The target is a DUF1508 domain-containing protein from Apibacter.

Target sequence: MIYPRNNKKFYFEIDKNEDNLFYFQLKDEEGNIYLERGAYTYKTNCKHGIKSVIRNSKNRERFIIKQASNKKWTCSLTAGNGRAIAFTPYFKTKFRIEKFVEDLPRKVHLAKFSDKTKRIPQWTINN

Starting nanobody, numbered sequentially along the chain: DVQLVESGGGLVQPGGSLRLSCAASESVDDSRTGAWYRQGPGEQRELVAVINSRGLTDYADSVKGRFTISRDNAKNMVYLLMSNLRPEDTAVYYCNRGRKGPWGQGTQVTVSS

Predicted starting complex, target first:
């Protein structure tokens, strides 16, 4: 695009799924997802997972790009023991995932935190 | 209706090991989670281990490093390998396959010296 776009904000969002398992997603303000990992038993484990992503994203060798069984491309971020700790979305081409991953460490470094695990009944908010 | 049957519990000495199994009465969608809960005497049921459809696992702090959850989708099985058991692990263990599915009768694990 031809215009300055330096003000995009990124954040790690913590939430719970329908099984009451915690997950996080690295998002921008438009809702695009960059990294995610689910299936945490407790919120503290999920927060530790985010810290692990921040630490490991500094090592480019820990980003493993693979073609998945659905013929699309994805990337896992791994810890030092080789375990996957987060995943990117799927992309149709290897070029797209390579470009996407190249900038991930920057987004991770700039990200703020958001915790959406509080439940607020919508009928009690502002009308 | 899917029914879940837990097995593999028993009486074991501290430091011992047990492997629990969770069998489903019919095929369960591979997208479902596997989870183990436990309920000790006079306590609420607590979540101790989960495994999702991608094979990612997580554990309660009280069992990390000692328990391992695994799954076999071809057999519709979820397992819990418990090592280095302690008296405080004494409980009825229940499995769950997500989506507010049913609970089985559980399997008793008793750790006593």
């Amino acid at each position: 695009m031809i215009y300055p776009r330096n003000n995009k904000k990124f954040y790690f969002e913590i939430d719970k799924n329908e099984d009451n398992l915690f997950y996080f997603q690295l998002k921008d303000e438009e809702g695009n997802i960059y990294l995610e990992r689910g299936a945490y038993t407790y919120k503290t484990n999920c927060k530790h997972g985010i810290k692990s992503v921040i630490r490991n994203s500094k090592n480019r060798e820990r980003f493993i790009i693979k073609q998945a069984s659905n013929k699309k491309w994805t990337c896992s971020l791994t810890a030092g023991n080789g375990r996957a700790i987060a995943f990117t979305p799927y992309f149709k081409t290897k070029f797209r995932i390579e470009k996407f991953v190249e900038d991930l460490p920057r987004k991770v470094h700039l990200a703020k935190f958001s915790d959406k695990t509080k439940r607020i009944p919508q009928w009690t908010i502002n009308n | 209706d899917v029914q879940l049957v837990e097995s593999g519990g028993g009486l074991v000495q501290p430091g011992g090991s047990l492997r629990l199994s969770c069998a489903a009465s019919e095929s369960v969608d591979d997208s479902r989670t596997g989870a183990w809960y436990r309920q000790g005497p006079g306590e609420q049921r607590e979540l101790v281990a989960v495994i999702n459809s991608r094979g990612l696992t997580d554990y309660a702090d009280s069992v990390k490093g000692r328990f391992t959850i695994s799954r076999d989708n071809a057999k519709n099985m979820v397992y819990l390998l418990m090592s280095n058991l302690r008296p405080e692990d004494t409980a009825v263990y229940y499995c769950n396959r997500g989506r507010k599915g049913p609970w089985g009768q559980g399997t008793q694990v008793t750790v006593s010296s």

All structures and outcomes here are computed predictions, and none has been confirmed by experiment.

Q: Should I expect R54→S + L56→F to boost the starting nanobody's binding?

A: No, expect a steep decline. In the parent, both CDR2 residues rest against target F87, and L56 also meets target R37. With one side chain shortened and the other enlarged, the nanobody cannot be placed reliably on the target. Either mutation could be responsible, and the starting design remains the parent.

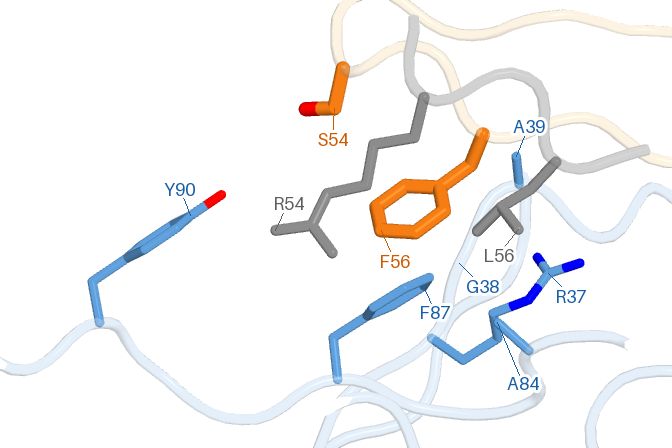
R54→S + L56→F near target R37, F87 and Y90, with old side chains in gray, new ones in orange and target residues in blue. The close-ups each come from a single predicted structure, whose polar contacts are dashed; a bond that most other predictions lack is treated as absent in the text.

Q: Is the T33→Y + N52→D variant an improvement over the parent for binding the target?

A: Yes, a predicted improvement. In CDR1, Y33 keeps threonine's hydrogen bond to target D19 and adds packing against D19 and L21, as a ring tipped with a hydroxyl can. In CDR2, N52 lies against target A39, whereas D52 only grazes G38 and A39.

Elsewhere, binder R54 gains hydrogen bonds to target T74 and the T88 backbone. Binder L47 gains contact with target L21 but loses its backbone hydrogen bond to Y42, and binder V50 loses touch with target L21 and T41. This variant alone cannot divide the credit between its mutations. It becomes the parent.

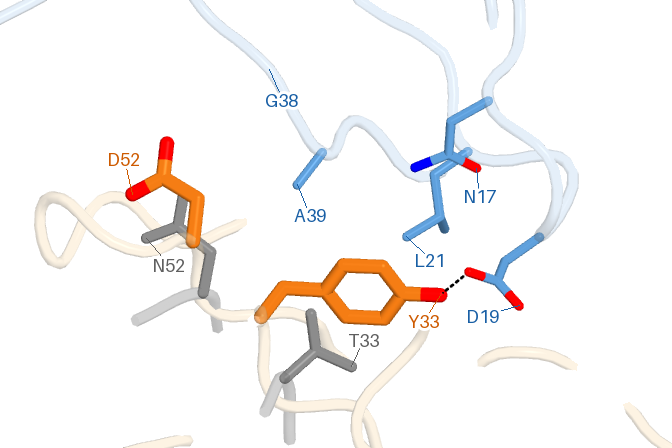
T33→Y + N52→D with target D19, L21, G38 and A39.

Q: Is binding to the target preserved, improved, or reduced following R54→K + D58→L?

A: Greatly reduced in the prediction. Besides making its hydrogen bonds, binder R54 lies against target F87 and Y90. D58, also in CDR2, nestles against target Y40, T41 and N45, hydrogen bonding to T41 and N45. Lysine lacks arginine's flat guanidinium group, and leucine's side chain cannot hydrogen bond, so either loss might explain why no dependable complex emerges. The parent stays.

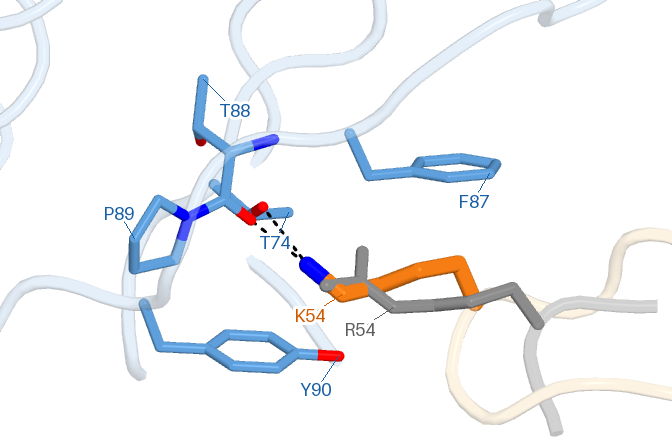
R54→K with target T74, F87, T88 and Y90.

Q: Before I put R54→M + Y59→L on the order sheet, does it hurt binding?

A: Yes, predicted binding suffers badly. Methionine cannot reproduce R54's hydrogen bonds to target T74 and T88. Y59 in CDR2 bonds to target T41 through its backbone, which leucine could in principle still do. That makes position 54 the likelier cause, though the mutations are not separated and the variant's placement is uncertain. Neither is kept.

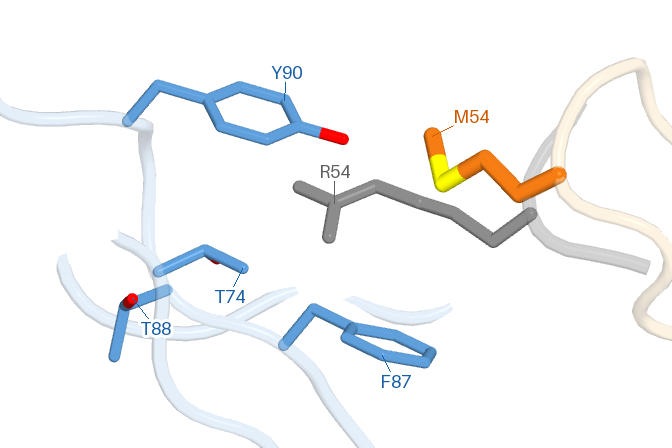
R54→M, laid onto the parent's pose, with target T74, F87, T88 and Y90.

Q: Should I expect Y33→R + Y59→F to boost binding?

A: No, expect a large decline. Arginine replaces the ring that sits against target D19 and L21, while phenylalanine removes a hydroxyl that position 59 does not use in its backbone bond to target T41. The first change looks more disruptive, but there is no trustworthy arrangement of the complex to check. The parent is unchanged.

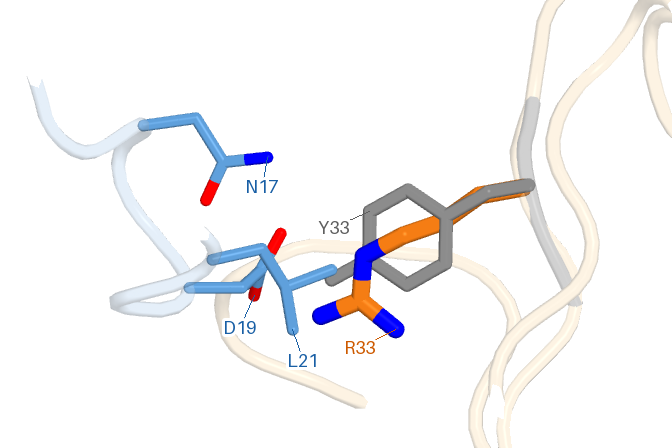
Y33→R, laid onto the parent's pose, with target N17, D19 and L21.

Q: Is the V50→W variant an improvement over the parent?

A: No, it is predicted to be a big step backward. V50 in CDR2 makes a compact nonpolar contact with target A39. With tryptophan there, the nanobody finds no convincing position, probably because the large ring does not fit where the surfaces approach closely. Valine stays.

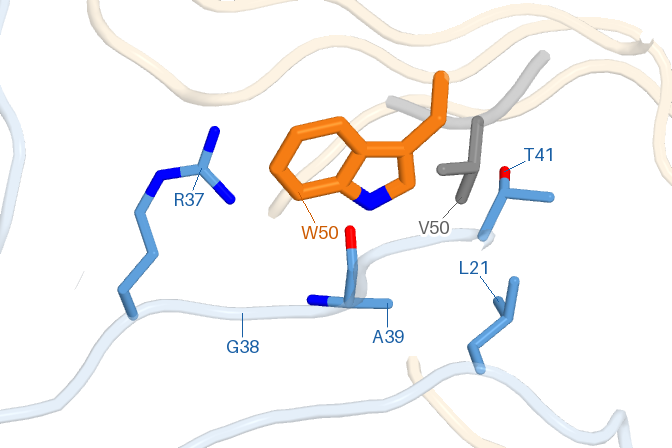
V50→W with target L21, G38, A39 and T41.

Q: Is binding preserved, improved, or reduced following Y33→S + L56→F?

A: Sharply reduced, as modelled. Serine keeps a hydroxyl but lacks tyrosine's reach and broad surface for meeting target D19 and L21. Phenylalanine adds bulk where L56 fits against target R37, A84 and F87. The new contacts cannot be read with confidence, and both mutations are dropped.

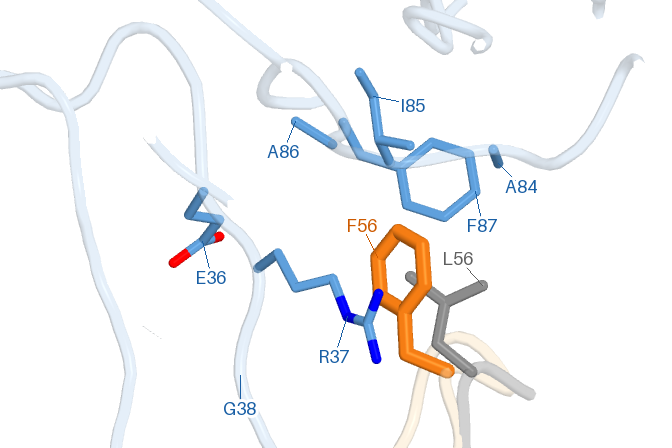
L56→F with target R37, A84 and F87.

Q: Before I order D58→N + G98→H, does it hurt binding?

A: Yes, binding is expected to suffer greatly. Asparagine is about the size of D58, but it removes the charge and turns an acceptor into a donor, which could upset the hydrogen bonds to target T41 and N45. In CDR3, G98 only brushes target D19, and histidine might crowd that spot or reshape the loop. The complex is too uncertain to tell these apart, and the parent stands.

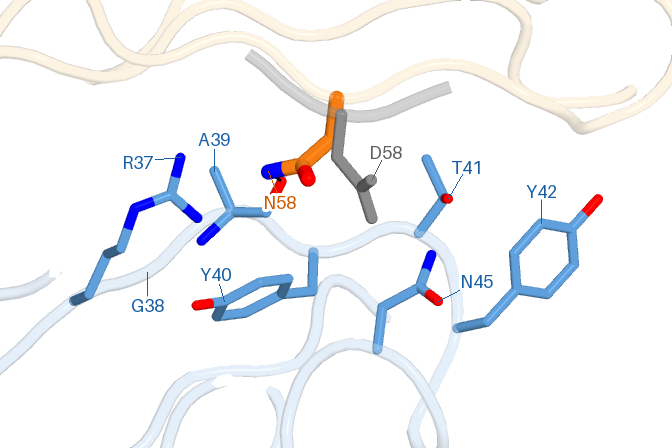
D58→N with target Y40, T41, Y42 and N45.

Q: Should I expect L56→F + R99→F to boost binding?

A: No, expect a severe drop. R99 in CDR3 hydrogen bonds to target D19 through its backbone, and its positive side chain may also suit that acidic loop. This is another F56 variant without a reliable placement, which casts suspicion on a ring beside target R37, A84 and F87 without isolating it. Neither mutation carries forward.

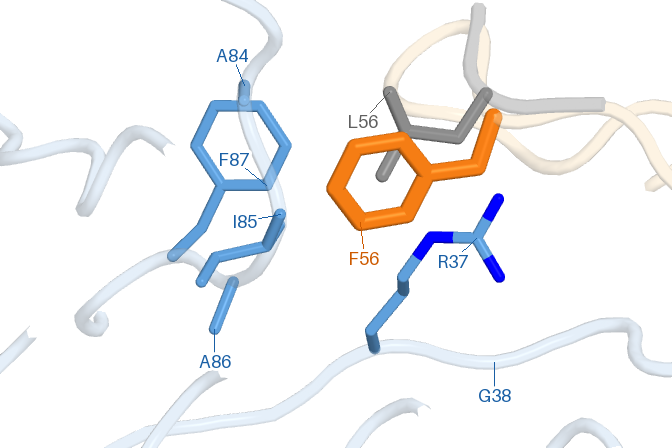
L56→F with target R37, A84, I85, A86 and F87.

Q: Is Y33→R by itself an improvement over the parent?

A: No, the prediction is a major step backward. Arginine might seem a natural partner for target D19, yet the nanobody loses its well-defined position. Opposite charge apparently cannot replace tyrosine's fit against target D19 and L21. This mutation would be enough to account for the earlier loss with Y33→R + Y59→F. Tyrosine stays.

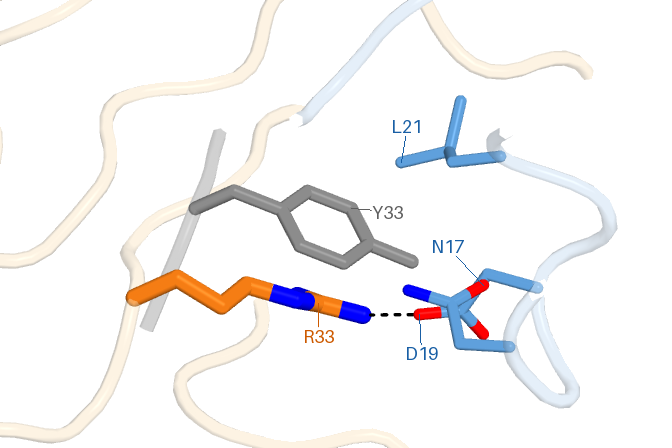
Y33→R with target N17, D19 and L21.

Q: Is binding preserved, improved, or reduced following L56→I?

A: Predicted binding is strongly reduced. Isoleucine matches leucine in size and greasiness but branches closer to the backbone, and the complex can no longer be modelled with confidence. The patch formed by target R37, A84 and F87 may be sensitive to shape, although the contacts do not explain so large a loss. The parent is retained.

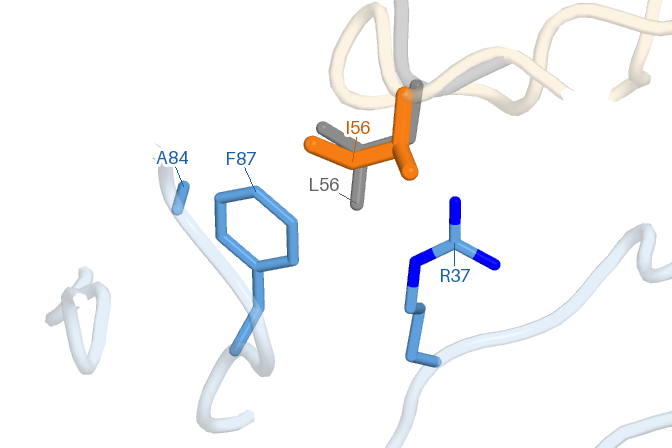
L56→I with target R37, A84 and F87.

Q: Before I put D52→N on the order sheet, does it hurt binding?

A: No, it is actually predicted to help. D52 merely skims target G38 and A39, while N52 hydrogen bonds to the G38 backbone. The likely reason is that an amide can donate a hydrogen to a backbone carbonyl, which a charged aspartate cannot. This variant becomes the parent. It differs from the start only by T33→Y, so the earlier gain can now be credited to tyrosine.

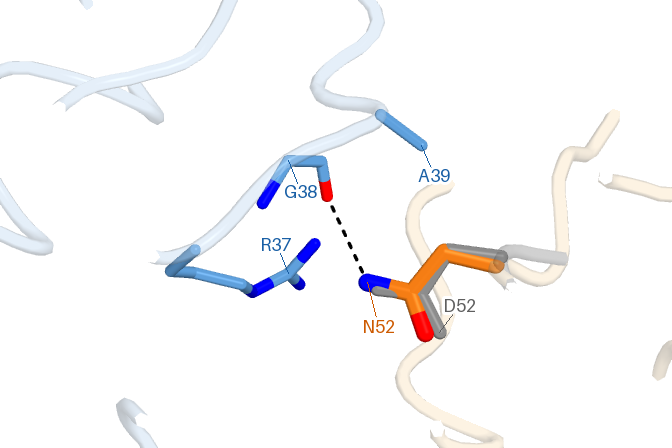
D52→N with target R37, G38 and A39.

Q: Should I expect L56→F + T57→L to boost binding?

A: No, expect a heavy decline. T57 in CDR2 uses its backbone to hydrogen bond to target R37, which neighboring L56 also touches. Enlarging both side chains may distort this stretch of the binder, but the variant settles into no clear arrangement that would show it. Both mutations are discarded.

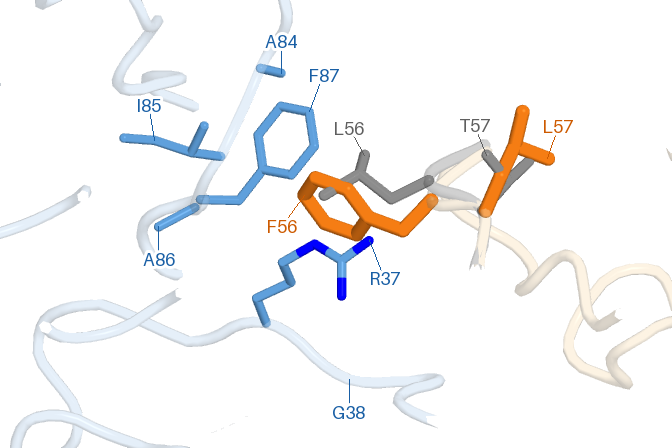
L56→F + T57→L with target R37, G38, A84 and F87.

Q: Is the N52→D + L56→F variant an improvement over the parent?

A: No, it is a large computed setback. D52 touches target G38 but loses the hydrogen bond to its backbone. F56 keeps leucine's contacts with target R37, A84 and F87 and extends to I85 and A86, so touching more of the target does not guarantee a better design. Aspartate at 52 has already compared poorly with asparagine, and the larger loss here suggests that phenylalanine adds a cost. The parent stays.

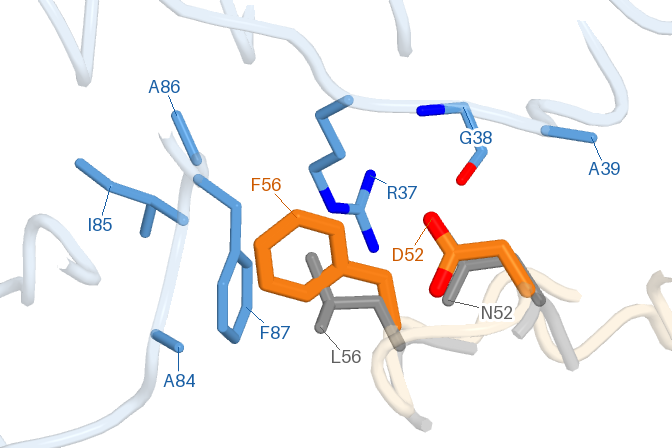
N52→D + L56→F with target R37, G38, A39 and A84 through F87.

Q: Is binding preserved, improved, or reduced following L56→P + Y59→F?

A: Improved, according to the prediction. P56 still sits against target R37 and F87, though no longer against A84, and F59 keeps the backbone hydrogen bond to target T41. These contacts do not explain the gain. Proline may steady CDR2 in a suitable shape, but neither mutation is tested alone. Both pass into the new parent.

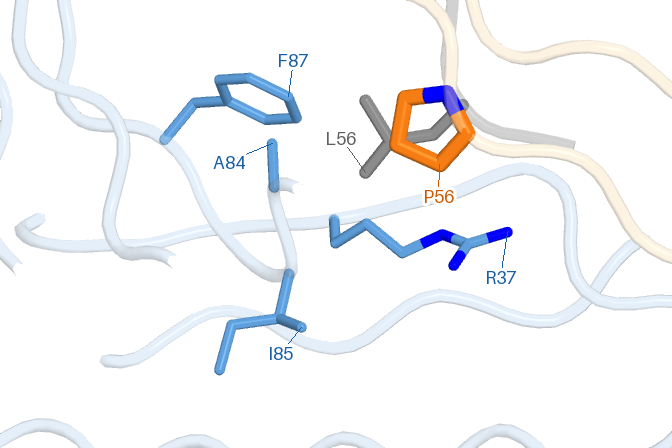
L56→P with target R37, A84, I85 and F87.

Q: Before I order Y33→G, does it hurt binding?

A: Yes, modelled binding suffers severely. Y33 hydrogen bonds to target D19 and leans on D19 and L21, whereas glycine makes no lasting contact. The effects also spread. Binder N52 trades its hydrogen bond to target G38 for contact with A39, binder R99 leaves target E18, and binder K100 loses its backbone hydrogen bond to target D19. Tyrosine thus seems to help seat the neighboring loops, and it is kept.

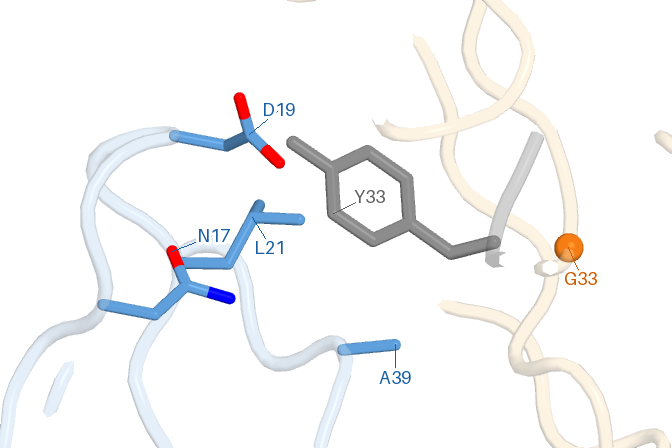
Y33→G with target N17, D19, L21 and A39.

Q: Should I expect Y33→S to boost binding?

A: No, expect a sharp decline. S33 makes only glancing contact with target L21 and loses the hydrogen bond to target D19. A hydroxyl on so short a side chain appears to be no substitute for tyrosine's reach and packing surface. The parent is unchanged.

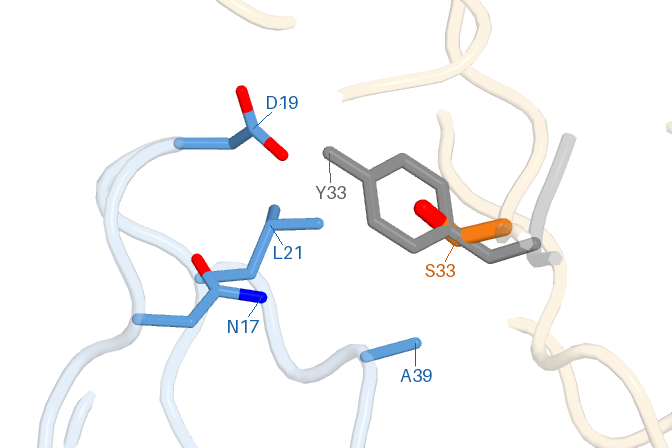
Y33→S with target N17, D19, L21 and A39.

The best design overall carries T33→Y + L56→P + Y59→F. It is predicted to bind far better than the start, and its interface is modelled with confidence.

Final sequence: DVQLVESGGGLVQPGGSLRLSCAASESVDDSRYGAWYRQGPGEQRELVAVINSRGPTDFADSVKGRFTISRDNAKNMVYLLMSNLRPEDTAVYYCNRGRKGPWGQGTQVTVSS

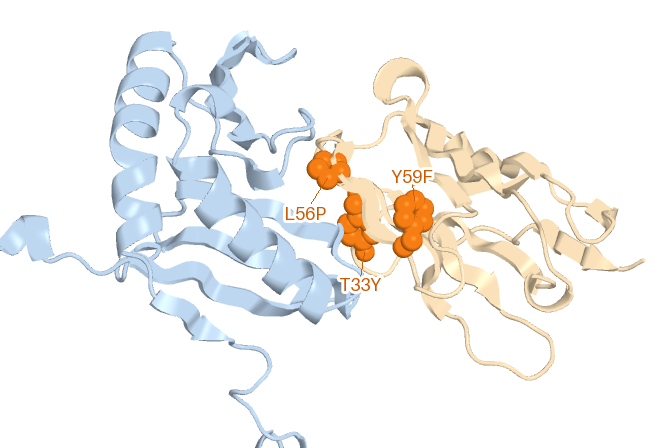
The whole final complex, with the target in pale blue, the binder in pale orange and the side chains of T33→Y + L56→P + Y59→F as orange spheres.

For this target, the predictions favor tyrosine at binder position 33, where it both hydrogen bonds to target D19 and covers L21. Nearby, binder R99 and K100 lie against target E18 and bond through their backbones to D19. From the framework, binder L47 and D61 meet target T41 and Y42, respectively.

CDR2 carries much of the rest. The predictions favor a compact nonpolar residue at 50 against target A39, and asparagine at 52 to bond to the target G38 backbone. At 56 they favor proline against target R37 and F87, in combination with phenylalanine at 59, whose backbone bonds to target T41. They also support keeping arginine at 54, for target T74, F87 and Y90, and aspartate at 58, for hydrogen bonds to target T41 and N45, although these positions are changed only alongside others.

The predictions argue against glycine, serine or arginine at 33, tryptophan at 50, aspartate at 52 and isoleucine at 56. Phenylalanine at 56 is also best avoided, since every variant carrying it is predicted to bind far worse than its parent.